Client: The target is a non-specific serine/threonine protein kinase from a flowering plant (Magnoliopsida), possibly just one domain of it.

Target sequence: MVFEYIPNGNLQEKLHERNNEVLPWKTRTVIAYQLAQAIEYLHEKCTLQIIHGDIKASNILLDERFNCKLCDFGSAKMGFSSTVMPPSCSRTTKQVMIGSPGYTDPHYLRTGLASKKNDVYSLGIIILELVTGMEAFCPERGQLLTSIMAPNLKAISEVGTAVEVAELVDPRLGGEFDLDEAKAMVSIAGLCLHQSPTVRPSASQIMQIMKEKMGSIDLLLSPAKDGRHK

Starting minibinder: SSVEKYIRYLLENMAPRMDKEELKDILKFSEDFLRKVKEGSINPEEFLQEQLDKAKAGEGKFSQNKIMLIAHLYKFFKQ

Here is the predicted structure of the unmutated complex.
């Protein structure tokens, strides 16, 4: 009863606030896929290609069925394919893409060059949040999730190095997760967080990896699901 | 503090594209801001919004990198 009548708020609330029910693993995988799908739409299917610029857990709204909806386009940039140059003049702050702590692509900070791959970086951070249950940025300690996770992400990229992905998964799940899917999600996050934006996959490539590697996503997309033919 | 660590992170990433004069100005701004926050003499969110409003109005000297730093700090306190 309470679940059916309470708005599901945003992902920051549902994932990181301790007084909420633990978000189930399958819901986390679907949220990751739906967010990648929203980013693909903005980057690849809109007539004016849109860079969101402030993808973060609090900007992901969850409807009553836990479908995710991306909000707050206050930092969005339009009309560019893969690279956006900030204005060279100091006349307007509205032309500067402003991300949030823990989600902002460090390459954007270094260069001032906005691109679609800045949103892919932020998606990688959200995927790590979904897997680990840890916040992208801890304001109390000034600690970035990427700093905590850097050794594990480096180890995953090295051939012959064993990483116990199960140990990275949110302990609140009590072992109720799919290990192969967790491995896929951490691997995808590592690709998204690559220092070079050009190496990072596109949103459509991320969706394809999820379809290939994650059984729950493959089942979600099956034409024969539930006996209703599409 | 967490805000000091965040400013250091921002500056480490942004400094390669700043000249010496700009970096000095931004460091001075950052030190003064941190002091005021520690003393409790300002509301950080309101102070940063005022700085952004001044930059928009063309008041004072605001390089593009300084505006970017201020805007990221504003987001830090809006969370």

Consultant: All structures and outcomes here are computed predictions about the binding interface, not measurements.

Client: In which direction does K5Y/Y9R in the binder push predicted binding?

Consultant: Sharply downward, leaving no reliable bound model. In the starting design's first helix, K5 hydrogen-bonds to the backbone of target R141 and touches G142, while Y9 rests on target L109 and L144. A charged arginine plausibly suits those leucines poorly, but the two mutations can't be judged separately here.

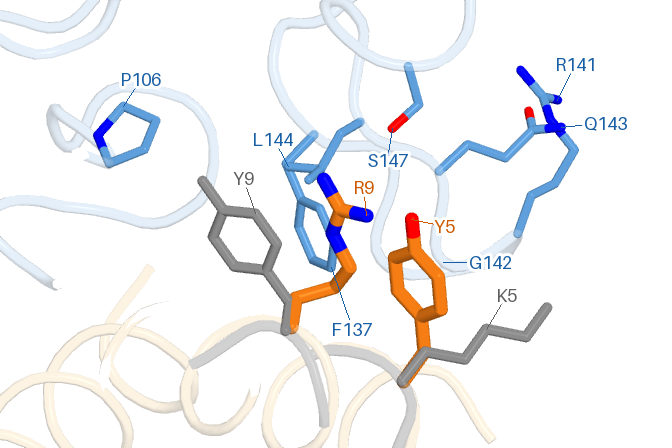
K5Y/Y9R near target F137, R141, G142 and L144, with old side chains gray, new ones orange and target residues blue. Throughout, dashed lines are the polar contacts of just the one model drawn; the description keeps to bonds found in a majority of the models.

Client: What's the predicted effect of Q64P?

Consultant: Neutral. Glutamine and proline alike only graze target V96 from this spot in helix 4, so there is probably little to lose. The starting sequence remains the working design.

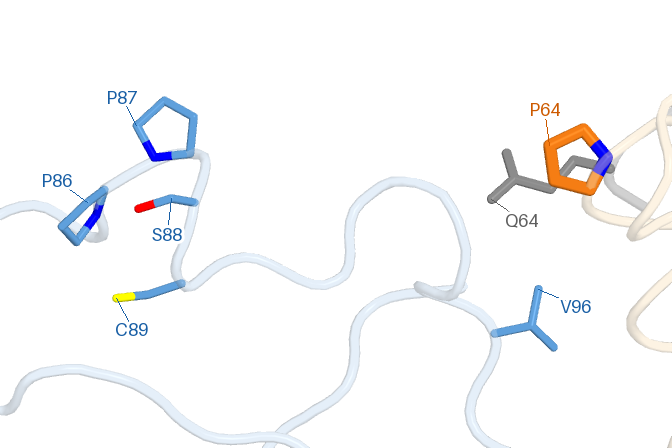
Q64P with target P86, P87 and V96.

Client: Is binding lost with S2V?

Consultant: No, it's predicted to be preserved. In helix 1, S2 touches target P139 and hydrogen-bonds to its backbone. Valine gives up that bond but lies against target F137, P139 and G142, while binder K5 leaves G142. It looks like an even trade.

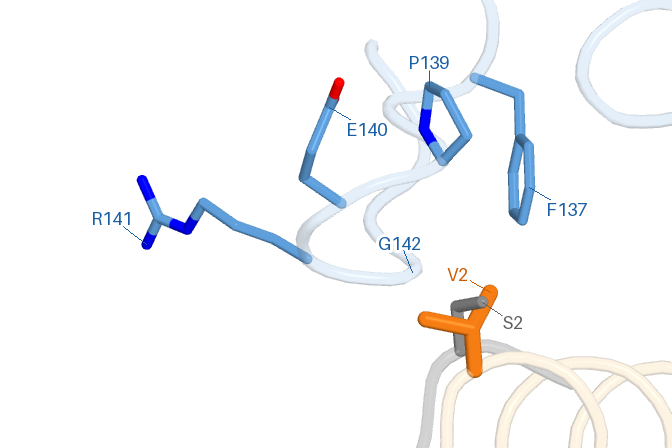
S2V with target F137, P139 and G142.

Client: How would binding shift if the binder took on Q64P/H72Y?

Consultant: It is expected to stay much the same. P64 sits clear of the target. Tyrosine reproduces histidine's contacts from helix 4, meeting target I98, G99, T104 and L109 and hydrogen-bonding to the G99 backbone. Binder M68 also reaches target L109. Either ring seems to fit.

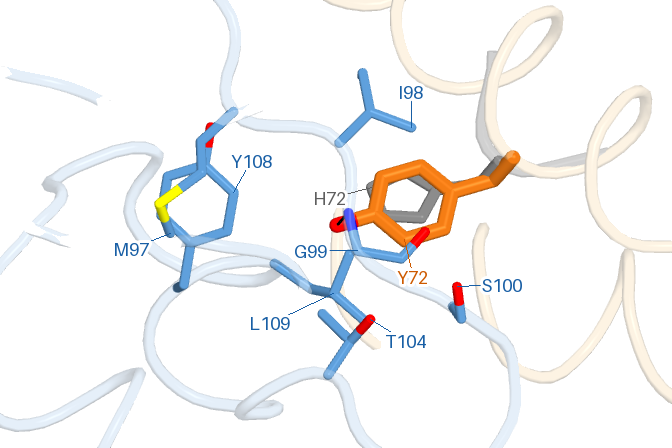
H72Y with target I98, G99, T104 and L109.

Client: Suppose someone swapped in K5M. Would that be an upgrade?

Consultant: No, the prediction is more of a wash. Methionine keeps the contact with target G142 but loses lysine's hydrogen bond to the R141 backbone. That bond and the positive charge both appear dispensable.

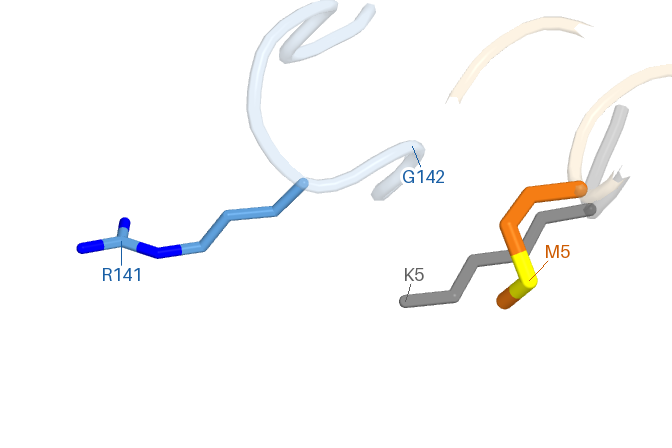
K5M with target R141 and G142.

Client: Which way does Q79W move binding?

Consultant: Nowhere; in the model it stays put. At the binder's C-terminus, glutamine touches only target P101, whereas tryptophan covers P101, F137 and P139. However, binder S2, K5 and F76 lose their packing against target P139, G142 and P101, respectively. The large ring may simply gain at its neighbors' expense.

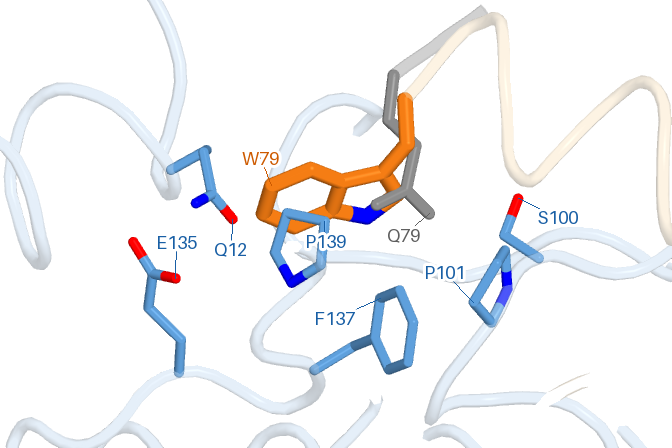
Q79W with target P101, F137 and P139.

Client: What does L10N/M14W do to predicted binding?

Consultant: Negative, and strongly so, with no trustworthy placement on the target. L10 and M14 in helix 1 both press on target L109. Asparagine brings polarity to that greasy contact and tryptophan brings bulk, so either or both could be responsible.

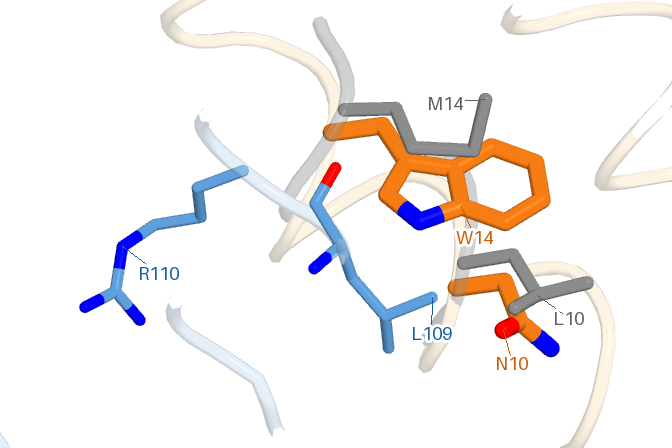
L10N/M14W with target L109 and R110.

Client: Does A71V cost any binding?

Consultant: No, the modelled binding holds. Alanine in helix 4 touches target I98, but the larger valine makes no lasting contact. Binder H72 loses target L109 and its bond to G99, while binder K75 moves its backbone hydrogen bond from target I98 to G99 and meets S100 and P101. The interface seems to adjust around the extra bulk.

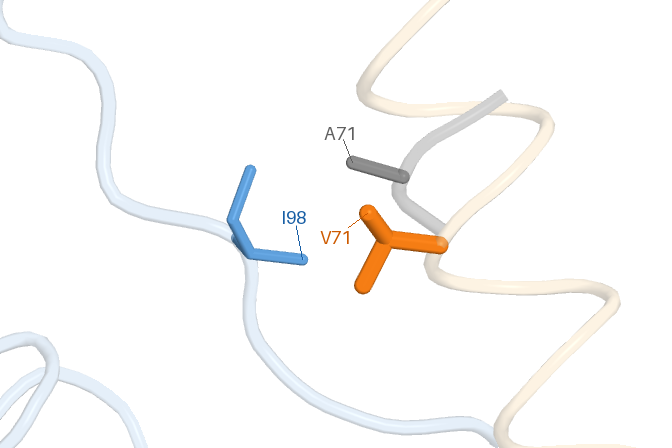
A71V with target I98.

Client: How would binding respond to N13E?

Consultant: The predictions suggest no shift. N13 in helix 1 touches target L109 and hydrogen-bonds to R110. Glutamate keeps L109, adds P106 and forms a salt bridge with R110. Pairing charges also means stripping water from them, which may cancel the benefit.

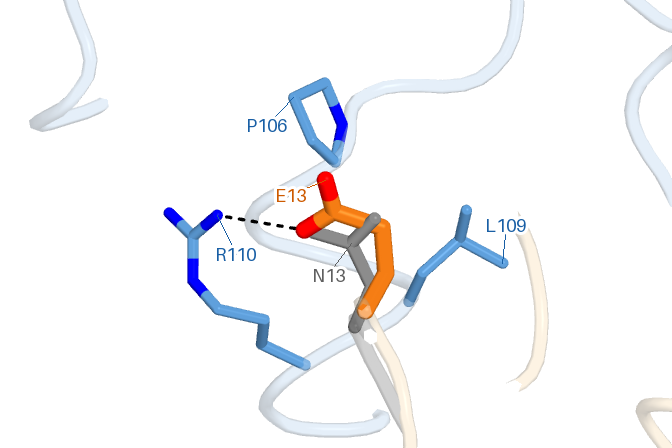
N13E with target P106, L109 and R110.

Client: Would L52K/K56D be an upgrade?

Consultant: No, it's a major predicted downgrade, with no convincing complex. Both positions are in helix 3, where L52 has no persistent target contact and K56 only brushes target R91. The contacts don't explain this, though replacing leucine with a charged residue might unsettle the binder's own fold.

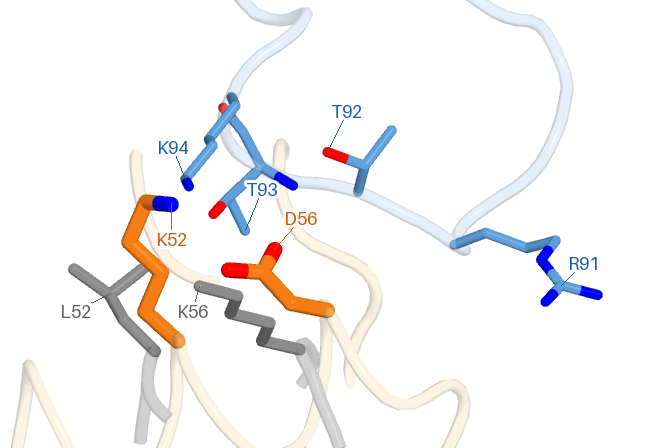
L52K/K56D laid onto the earlier design's pose, with target R91, T92, T93 and K94.

Client: In which direction does M68E push binding?

Consultant: Upward, by prediction, and it becomes the working design. Methionine in helix 4 lies against target V96 and Y108, and glutamate against V96 and I98. Binder R17 gains target G112, while N13 loses its bond to target R110 and H72 its packing on G99. These changes don't clearly explain the gain. Perhaps this site suits a nonpolar stem with a water-friendly tip.

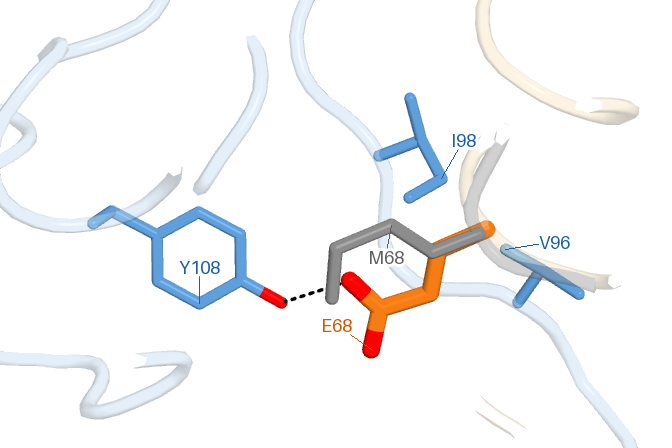
M68E with target V96, I98 and Y108.

Client: With E68 in place, what's the prediction for I7A/H72Y?

Consultant: Neutral. Position 7 in helix 1 stays off the target either way. H72 now touches target I98 and L109, and tyrosine adds G99, T104 and a hydrogen bond to the M97 backbone. Those additions bring no net gain in this pairing, so the working design keeps I7 and H72.

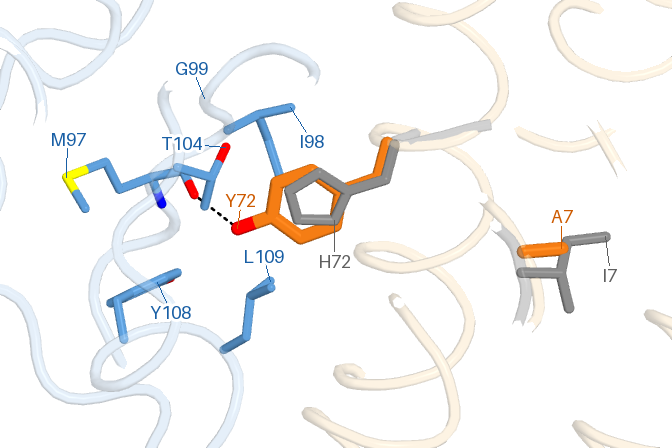
I7A/H72Y with target M97, I98, G99, T104 and L109.

Client: Is binding lost with R17M/E68M?

Consultant: Yes, predicted binding declines steeply. R17, in the loop after helix 1, hydrogen-bonds to the backbone of target L109. Methionine lies along target R110, T111 and G112 but can't make that bond. Meanwhile, position 68 trades target I98 back for Y108, undoing a favorable mutation. Both losses probably matter, in unknown shares.

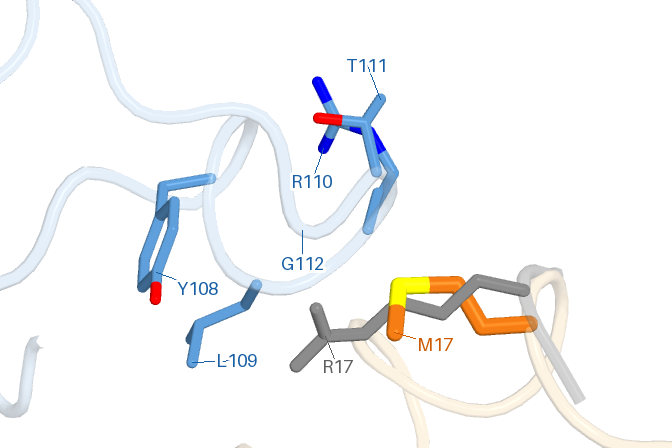
R17M with target L109, R110, T111 and G112.

Client: How would binding change if the binder took on Y9Q?

Consultant: It would likely weaken greatly, since the prediction no longer settles on a dependable complex. This time the mutation at position 9 stands alone. Tyrosine's ring spans target L109 and L144, and the smaller, polar glutamine presumably can't replace that broad hydrophobic face. The same reasoning fits the earlier arginine.

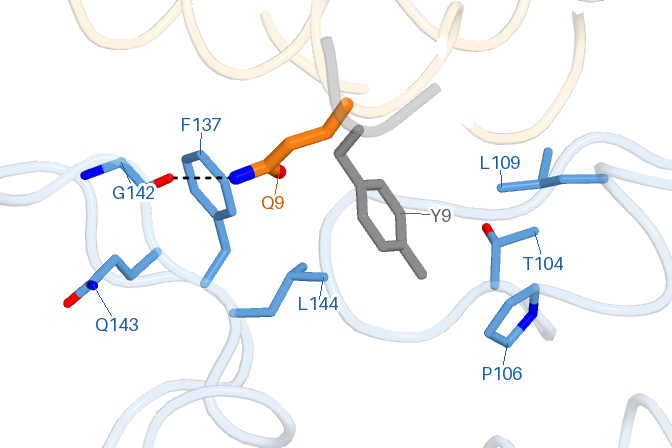
Y9Q with target L109, F137 and L144.

Client: Suppose someone swapped in P16D/K75P. Is that an upgrade?

Consultant: No, a large downgrade is predicted. Loop position 16 only skims target R110 with either residue. K75 in helix 4 forms a salt bridge with target D54, lies on I98 and hydrogen-bonds to its backbone. Proline exchanges all that for contact with target P101 and may distort the helix. Binder R17 and E68 also lose target R110 and I98, respectively. K75P is the likelier cause, though it isn't tested alone.

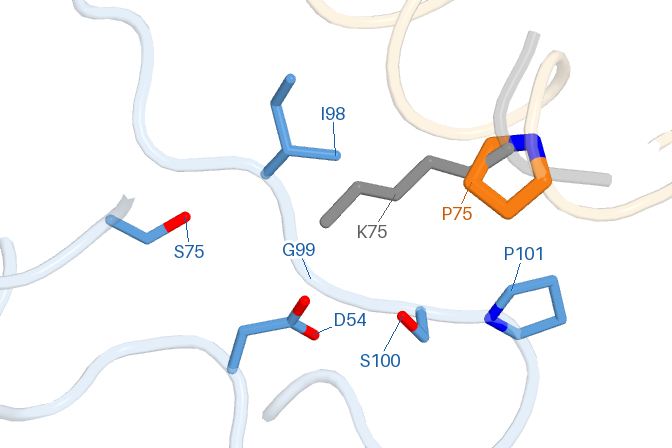
K75P with target D54, I98, G99 and P101.

Client: Which way does S2A/Q79L push binding?

Consultant: Upward in the predictions, so both mutations join the working design. Position 2 gives up its contact and hydrogen bond with target P139 and touches R141 instead. Q79 has no stable contact in the E68 background, whereas leucine covers target P101, F137 and P139. That nonpolar patch plausibly suits leucine, but tryptophan reached it earlier without a gain, and neither mutation can take sole credit.

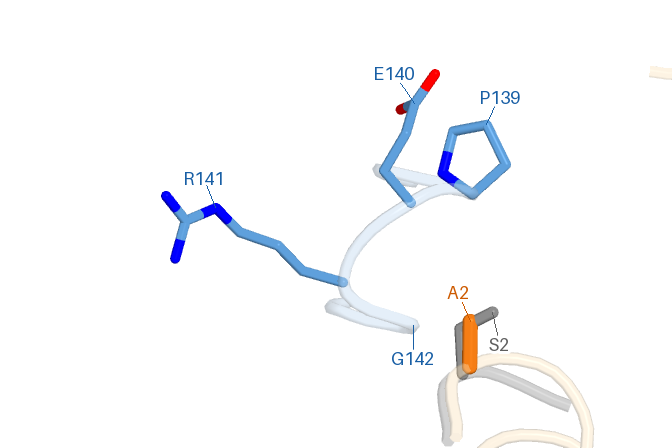
S2A with target P139, E140, R141 and G142.

Client: Which design is best overall?

Consultant: The one carrying S2A/M68E/Q79L. It is predicted to bind far better than the starting design, with a confidently modelled interface in which E68 also hydrogen-bonds to target Y108.

Final sequence: SAVEKYIRYLLENMAPRMDKEELKDILKFSEDFLRKVKEGSINPEEFLQEQLDKAKAGEGKFSQNKIELIAHLYKFFKL

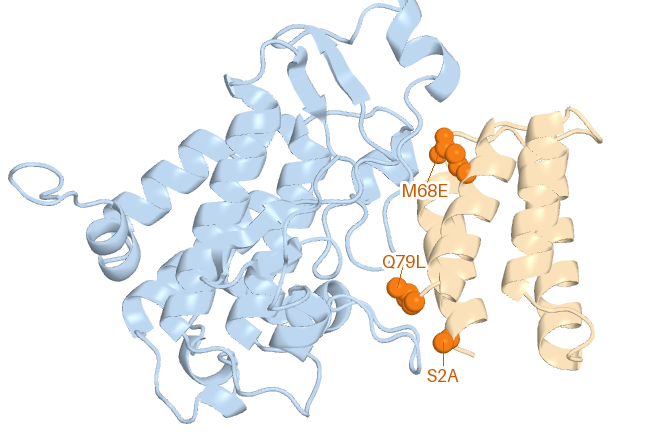
The whole final complex, with the target pale blue, the binder pale orange and side chains that differ from the start as orange spheres.

Client: So what does this target want from a binder?

Consultant: The predictions favor hydrophobic cover for target L109 and L144, supplied by binder Y9, L10 and M14, with the clearest evidence for tyrosine at 9. They also favor nonpolar contact with target P101, F137 and P139, provided between them by binder Y6, F76 and L79. Leucine at 79 is supported only alongside A2.

Among polar positions, they favor glutamate over methionine at 68, beside target V96, I98 and Y108. Less certainly, they favor arginine at 17 for the target's L109 backbone and lysine at 75 for its D54. Position 72 accepts histidine or tyrosine against target I98 and L109, and positions 2, 5, 13, 64 and 71 tolerate the single mutations tried.

The predictions argue against polar replacements at 9 and, on the evidence of double mutants only, against N10 with W14, proline at 75, and K52 with D56. Extra contacts or a new salt bridge don't by themselves assure better predicted binding.